Student: The target is a DUF4265 domain-containing protein from Providencia: MDNIYTFKASIVNCYTENDVVVIGVGDDPTSPQNYLILSRFDDGEVDDSIGIQTSLSEREYSNAIDKITLEKNTLKIEIKTDKIKDVSFSNILVYLNADHLNYSTLKEYIDTIFHDSSATVIIESF

The starting minibinder is: NNKKISRKMIKMVVRKMFYLKMHPNLPVDPRKIAQRLLENRDDPKDDTDPEAVYEFFLSLYEKWKREQQ

A model of the two together, with the target as the first chain:
Amino acid sequence: MDNIYTFKASIVNCYTENDVVVIGVGDDPTSPQNYLILSRFDDGEVDDSIGIQTSLSEREYSNAIDKITLEKNTLKIEIKTDKIKDVSFSNILVYLNADHLNYSTLKEYIDTIFHDSSATVIIESF
Amino acid sequence: NNKKISRKMIKMVVRKMFYLKMHPNLPVDPRKIAQRLLENRDDPKDDTDPEAVYEFFLSLYEKWKREQQ
């Protein structure tokens, strides 16, 4: 049975510092129990520059994302088969609250993080 | 001498700073945070200067505190 990591986001932050591009998603603004951090910092190969970390471990795993899909109410991530053991999940499903989410910024950050990568990026119109 | 910080460690520091922004009520000990980041390096041959990690983290943390004012 595939492990699916799921939570409802109350915070979505996009942040760039020292050329590190970060998307952070958490289930509480001050004490998240569940969170997801995506990042990119170019250091050679494009896919190796893209990292994912979840609340399960302080460790970031690179080149782990097969597909990312942004919809109006969800952010979905599919993990590469050979990285599922490392990440501990095959799929991530985050429910988004559309009423206070800056989708244009989130779209720009997803496009930037995955630019020229092998991952499939789907951003649905809404 | 300029203290060396690897690109991978820069990424780790920035991610940790972002984590702390999500947990604003956690007490922050910059020396312990820098030490833990070094302990969690992916590459044991990473010769990053421990003081460089502390100084870089502290600079981001103080920048964040200023922005909240």

Tutor: Every structure and binding verdict here is predicted, not measured.

Student: Does mutating the binder's asparagine 40 to leucine improve binding?

Tutor: Yes, predicted binding improves. Asn40, in the second helix, only grazes the target's Glu58. Leucine rests against both Glu58 and Arg59, and its backbone hydrogen-bonds to that arginine. Charged residues have hydrocarbon stems, which probably suit leucine. This candidate becomes the current lead.

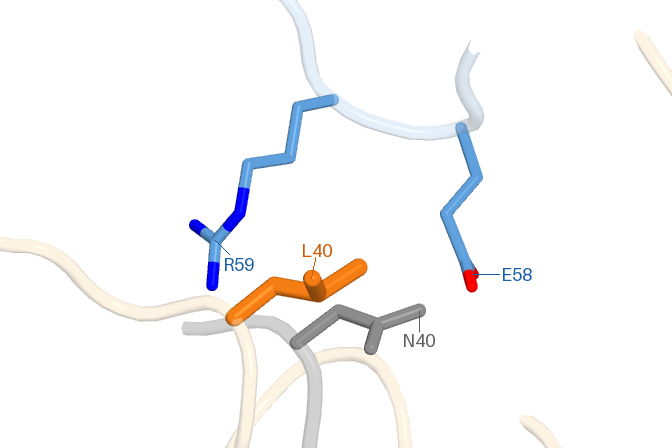
Asparagine 40 (gray) to leucine (orange), with the target's Glu58 and Arg59 in blue. The close-ups each come from a single predicted structure, whose polar contacts are dashed; the discussion ignores those that don't recur across predictions.

Student: Is the arginine 7 to lysine candidate worse than the current lead?

Tutor: No, it is predicted to be equivalent. In the first helix, lysine keeps arginine's contact with the target's Phe41, touches Asp43 and hydrogen-bonds to the Asp42 backbone. One long, positive side chain seems able to replace another. The lead keeps Arg7.

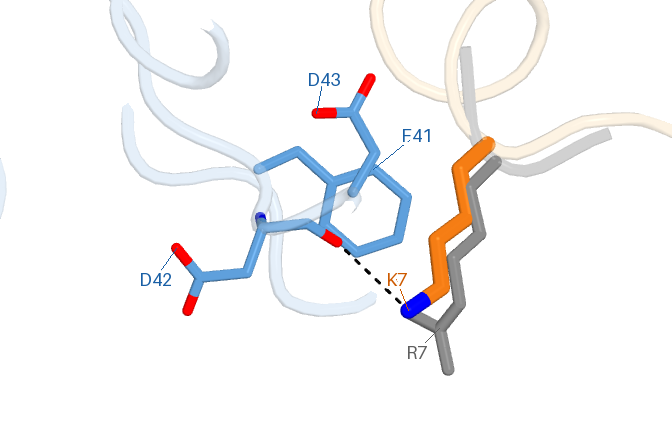
Arginine 7 to lysine, beside the target's Phe41, Asp42 and Asp43.

Student: Before I order phenylalanine 18 to alanine, does it hurt binding?

Tutor: No, it actually helps in the prediction. Phe18, in the first helix, spreads over the target's Asn13, Tyr15, Val22, Ile23, Gly24 and Ile37. Alanine touches Ile37 and makes a backbone hydrogen bond to Tyr15, while the binder's Arg15 gains contact with the target's Gln53. Perhaps the ring keeps the helix from settling against these strands. Ala18 joins Leu40 in the lead.

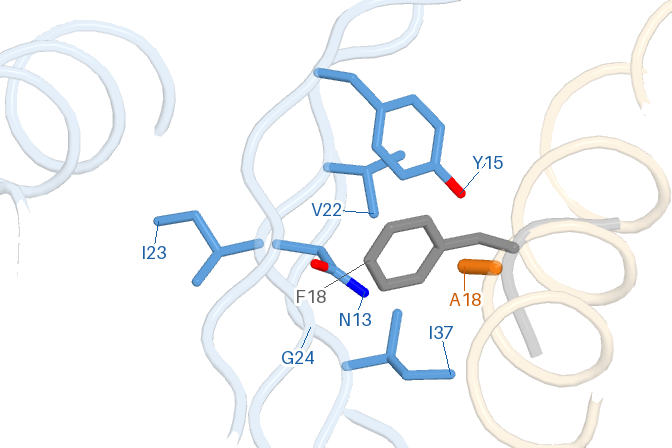
Phenylalanine 18 to alanine, with target residues including Tyr15, Val22 and Ile37.

Student: Does leucine 40 to tyrosine improve binding?

Tutor: No, it makes predicted binding worse. Tyrosine only brushes the target's Glu58, giving up leucine's contact and backbone hydrogen bond with Arg59. The binder's Arg15 and Ala18 also lose hydrogen bonds. The ring may fit poorly here, and Leu40 stays.

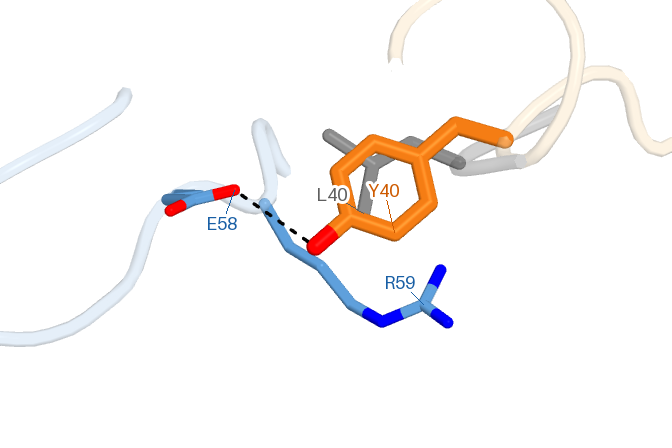
Leucine 40 to tyrosine, near the target's Glu58 and Arg59.

Student: Does the lysine 11 to arginine candidate bind worse than the current lead?

Tutor: No, the two are modelled as about equal. Lys11, in the first helix, forms a salt bridge with the target's Glu60 and hydrogen-bonds to the backbones of Ser39 and Ser49. Arginine loses Ser39 but still engages Ser49 and Glu60, which apparently suffices. Lys11 remains.

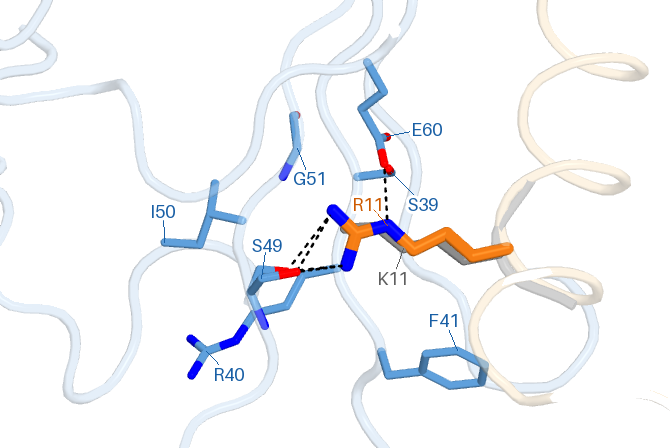
Lysine 11 to arginine, with target residues including Ser39, Ser49 and Glu60.

Student: Before lysine 11 to phenylalanine goes on the order sheet, does it hurt binding?

Tutor: Yes, predicted binding suffers badly. The ring lies against the target's Val20, Ser39, Arg40 and Ser49, but cannot supply lysine's hydrogen bonds or its salt bridge to Glu60. The binder's Arg15 also loses its hold on the target's Ile37 and Gln53. Leaving polar groups without partners is a likely cost. The lead is unchanged.

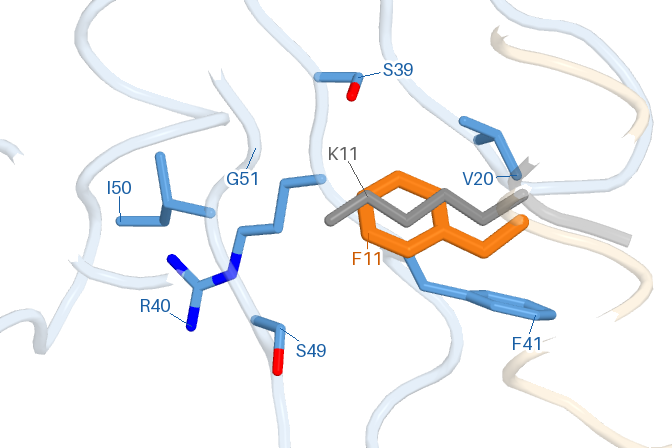
Lysine 11 to phenylalanine, with target residues including Val20, Ser39, Arg40 and Ser49.

Student: Does arginine 7 to histidine improve binding?

Tutor: No, the prediction is roughly neutral. Histidine touches the target's Phe41 and Asp43 without arginine's salt bridge to Asp43, suggesting that this bridge is dispensable in the current lead. Arg7 is retained.

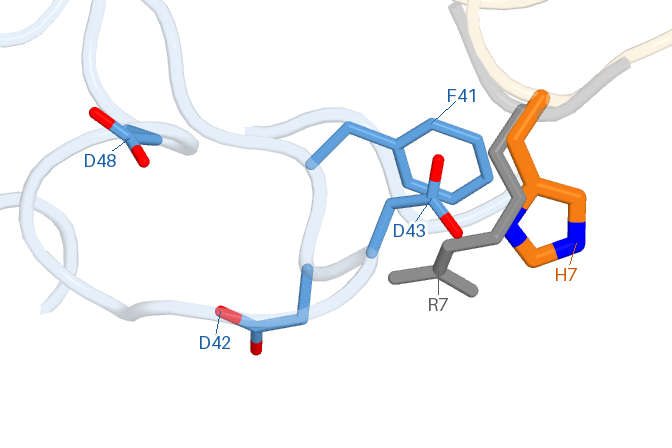
Arginine 7 to histidine, near the target's Phe41, Asp42, Asp43 and Asp48.

Student: Is the leucine 60 to lysine candidate a worse binder than the current lead?

Tutor: No, it is predicted to be better. Leu60, in the binder's third helix, simply leans on the target's Glu17. Lysine keeps that contact and adds a salt bridge to Glu17 and a hydrogen bond to Asn18, so it probably matches this polar patch better. The lead now carries Ala18, Leu40 and Lys60.

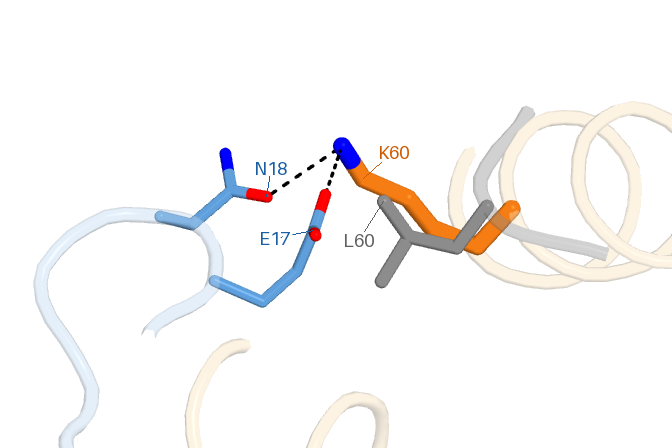
Leucine 60 to lysine, beside the target's Glu17 and Asn18.

Student: Does tyrosine 19 to leucine strengthen binding?

Tutor: No, computed binding is about the same. Either side chain reaches from the first helix to the target's Tyr35, so an aromatic ring seems unnecessary. Nearby, the binder's Met22 trades the target's Pro32 for Gly24 and Val25. Tyr19 stays.

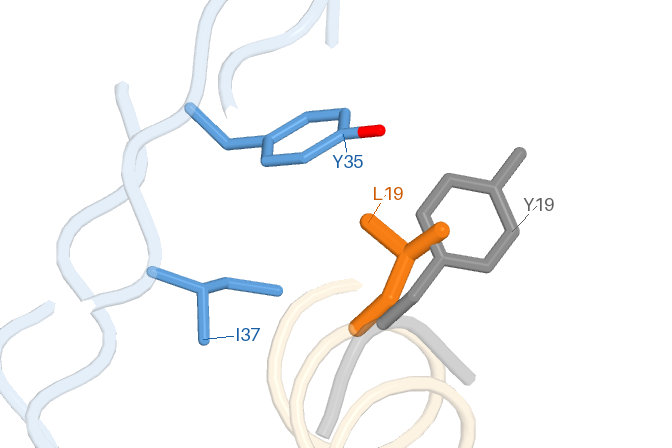
Tyrosine 19 to leucine, with the target's Tyr35 and Ile37.

Student: Is the lysine 11 to tyrosine candidate worse than the current lead?

Tutor: Yes, its predicted binding is worse. Tyrosine hydrogen-bonds to the target's Ser39 and Glu60, but the salt bridge and the bond to the Ser49 backbone disappear. The binder's Arg15 also loses the target's Ile37 and Gln53. A neutral hydroxyl appears to be an incomplete substitute for a charge, and the lead keeps lysine.

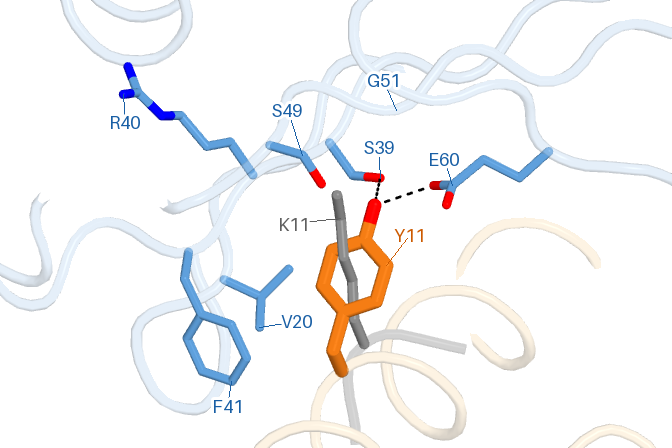
Lysine 11 to tyrosine, with target residues including Ser39, Phe41 and Glu60.

Student: Before I order methionine 22 to tryptophan, does it harm binding?

Tutor: Yes, the predicted loss is large. Met22, at the end of the first helix, nestles among the target's Ile11, Pro32, Tyr35 and Ile37. Tryptophan reaches all of these plus Gly24 and Val25, but the binder's Ala18, Lys21 and His23 lose contacts. Its bulk may push those neighbours away. Met22 stays.

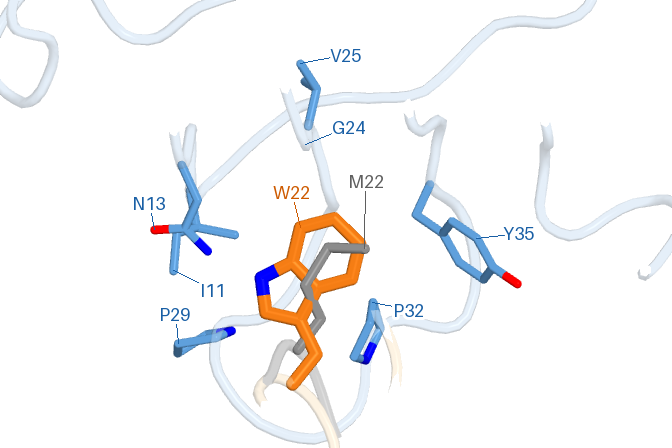
Methionine 22 to tryptophan, with target residues including Ile11, Gly24, Pro32 and Tyr35.

Student: Does lysine 11 to methionine improve binding?

Tutor: No, it makes modelled binding worse. Methionine lies against the target's Val20, Ser39, Arg40 and Phe41 without lysine's salt bridge or hydrogen bonds. Since the side chains are similar in shape, this points to the value of the charged tip. The mutation is dropped.

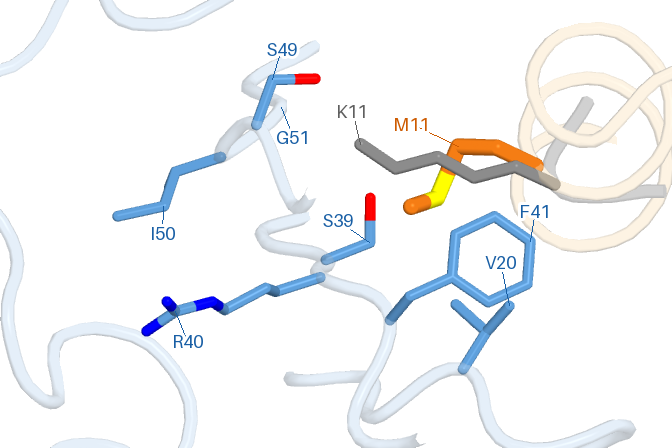
Lysine 11 to methionine, with target residues including Val20, Ser39, Arg40 and Phe41.

Student: Does the tyrosine 19 to aspartate candidate bind worse than the current lead?

Tutor: Yes, it is predicted to be worse. Aspartate still touches the target's Tyr35 and even hydrogen-bonds to it. However, the binder's Ala18 loses its bond to the target's Tyr15, and a short, charged group may be costly to strip of water beside an aromatic ring. Tyr19 remains.

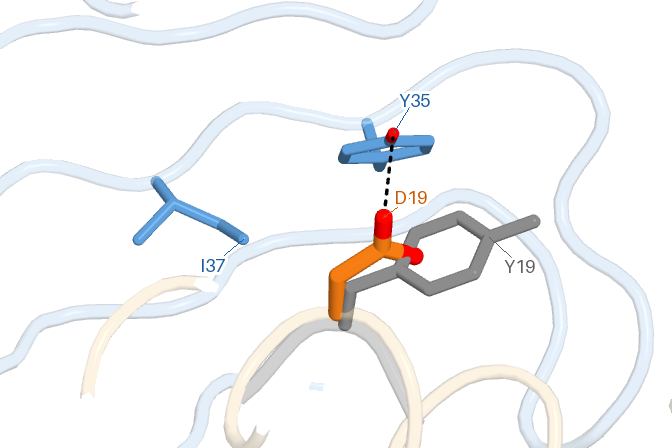
Tyrosine 19 to aspartate, near the target's Tyr35 and Ile37.

Student: Before I put methionine 22 to glutamate on the order sheet, does it hurt binding?

Tutor: Yes, computed binding falls sharply. Glutamate touches the target's Gly24 and hydrogen-bonds to the Val25 backbone, but abandons Ile11, Pro32, Tyr35 and Ile37. That bond probably cannot repay the lost hydrophobic contact. The lead keeps methionine.

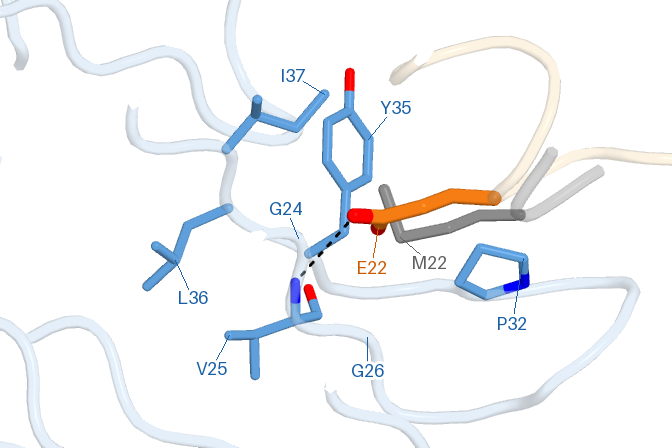
Methionine 22 to glutamate, with target residues including Gly24, Val25, Pro32 and Tyr35.

Student: Does isoleucine 10 to leucine improve binding?

Tutor: No, it is roughly neutral in the prediction. Both isomers sit against the target's Phe41 from the first helix, so the position of the branch seems to matter little. Ile10 is kept.

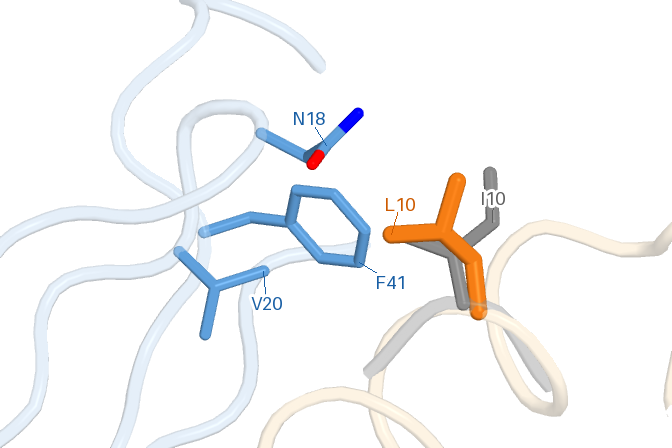
Isoleucine 10 to leucine, with the target's Asn18, Val20 and Phe41.

Student: Is the arginine 7 to serine candidate worse than the current lead?

Tutor: Yes, it is expected to bind worse. In this lead, Arg7 stretches along the target's Phe41, Glu45 and Asp47, with salt bridges to Asp43 and Asp47. Serine touches Phe41 and hydrogen-bonds to Asp43, but likely lacks the reach and charge to engage the rest of that acidic loop. Arg7 stays.

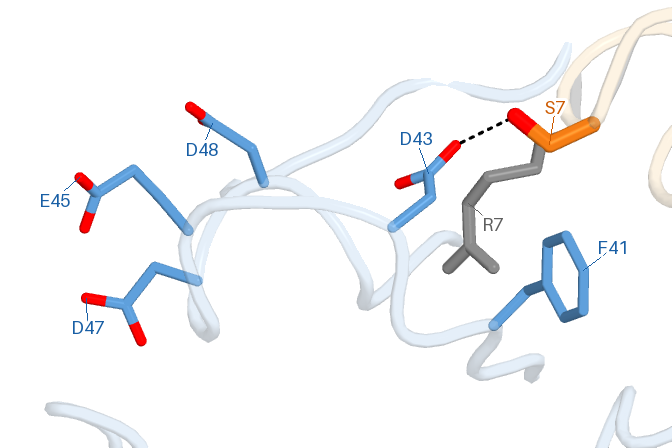
Arginine 7 to serine, with target residues including Phe41, Asp43, Glu45 and Asp47.

Student: Before I order leucine 40 to tyrosine in the lead that carries Lys60, does it hurt binding?

Tutor: Yes, predicted binding suffers here too. Tyrosine now contacts both Glu58 and Arg59 of the target, yet still lacks the backbone hydrogen bond to Arg59. That shared loss may explain why it trails leucine in both settings. Leu40 remains.

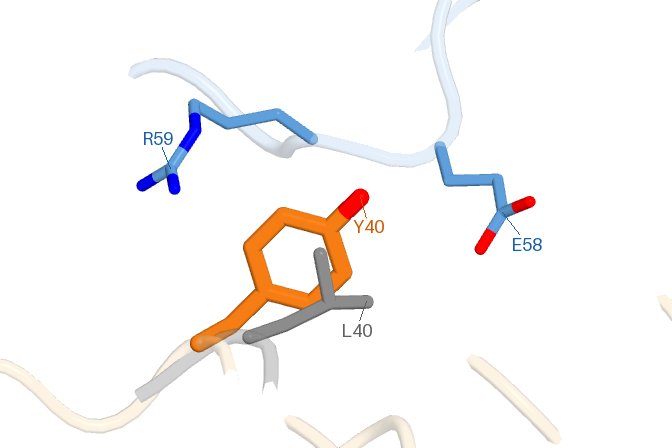
Leucine 40 to tyrosine, beside the target's Glu58 and Arg59.

Student: Does tyrosine 19 to tryptophan improve binding?

Tutor: No, the prediction is about even. Tryptophan keeps the contact with the target's Tyr35 and adds a hydrogen bond to it, while the binder's His23 loses touch with that same residue. The effects may cancel, and the lead is unchanged.

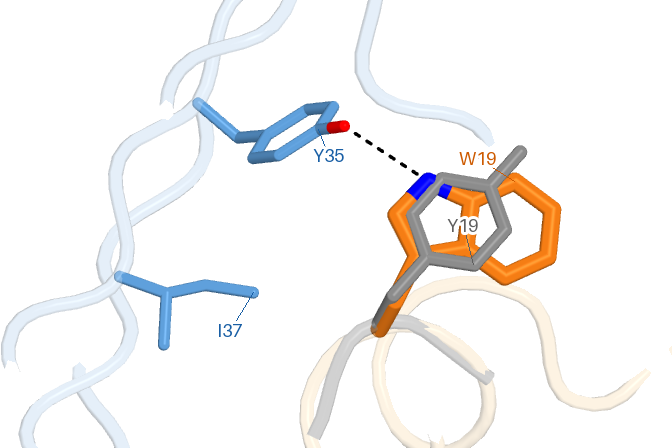
Tyrosine 19 to tryptophan, with the target's Tyr35 and Ile37.

Student: Which candidate ranks best overall?

Tutor: The one combining asparagine 40 to leucine, phenylalanine 18 to alanine and leucine 60 to lysine. It is predicted to bind far better than the start, with a confidently modelled interface. Its sequence is: NNKKISRKMIKMVVRKMAYLKMHPNLPVDPRKIAQRLLELRDDPKDDTDPEAVYEFFLSKYEKWKREQQ

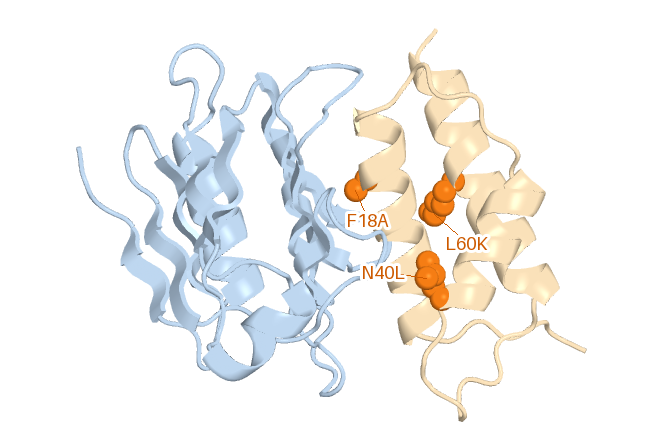
The whole final complex, with the target pale blue, the binder pale orange and the changed side chains at binder positions 18, 40 and 60 as orange spheres.

Student: So what does this target want from a binder?

Tutor: The predictions favor a first helix that carries most of the interface and offers positive charge to the target's acidic residues. Binder position 11 does best with lysine or arginine, pairing with the target's Glu60, as the unvaried binder residue Arg15 also does. At position 7, arginine, lysine and histidine fare similarly.

The predictions also favor nonpolar side chains of suitable size on the binder: isoleucine or leucine at 10, a small alanine at 18, tyrosine, leucine or tryptophan at 19, and methionine at 22. From the other helices, Leu40 meets the target's Glu58 and Arg59, and Lys60 meets its Glu17 and Asn18.

They disfavor uncharged replacements at binder position 11, serine at 7, acidic residues at 19 or 22, and bulky rings at 18, 22 or 40. A side chain that touches more of the target can still rank lower, so check what its neighbours lose as well as what it gains.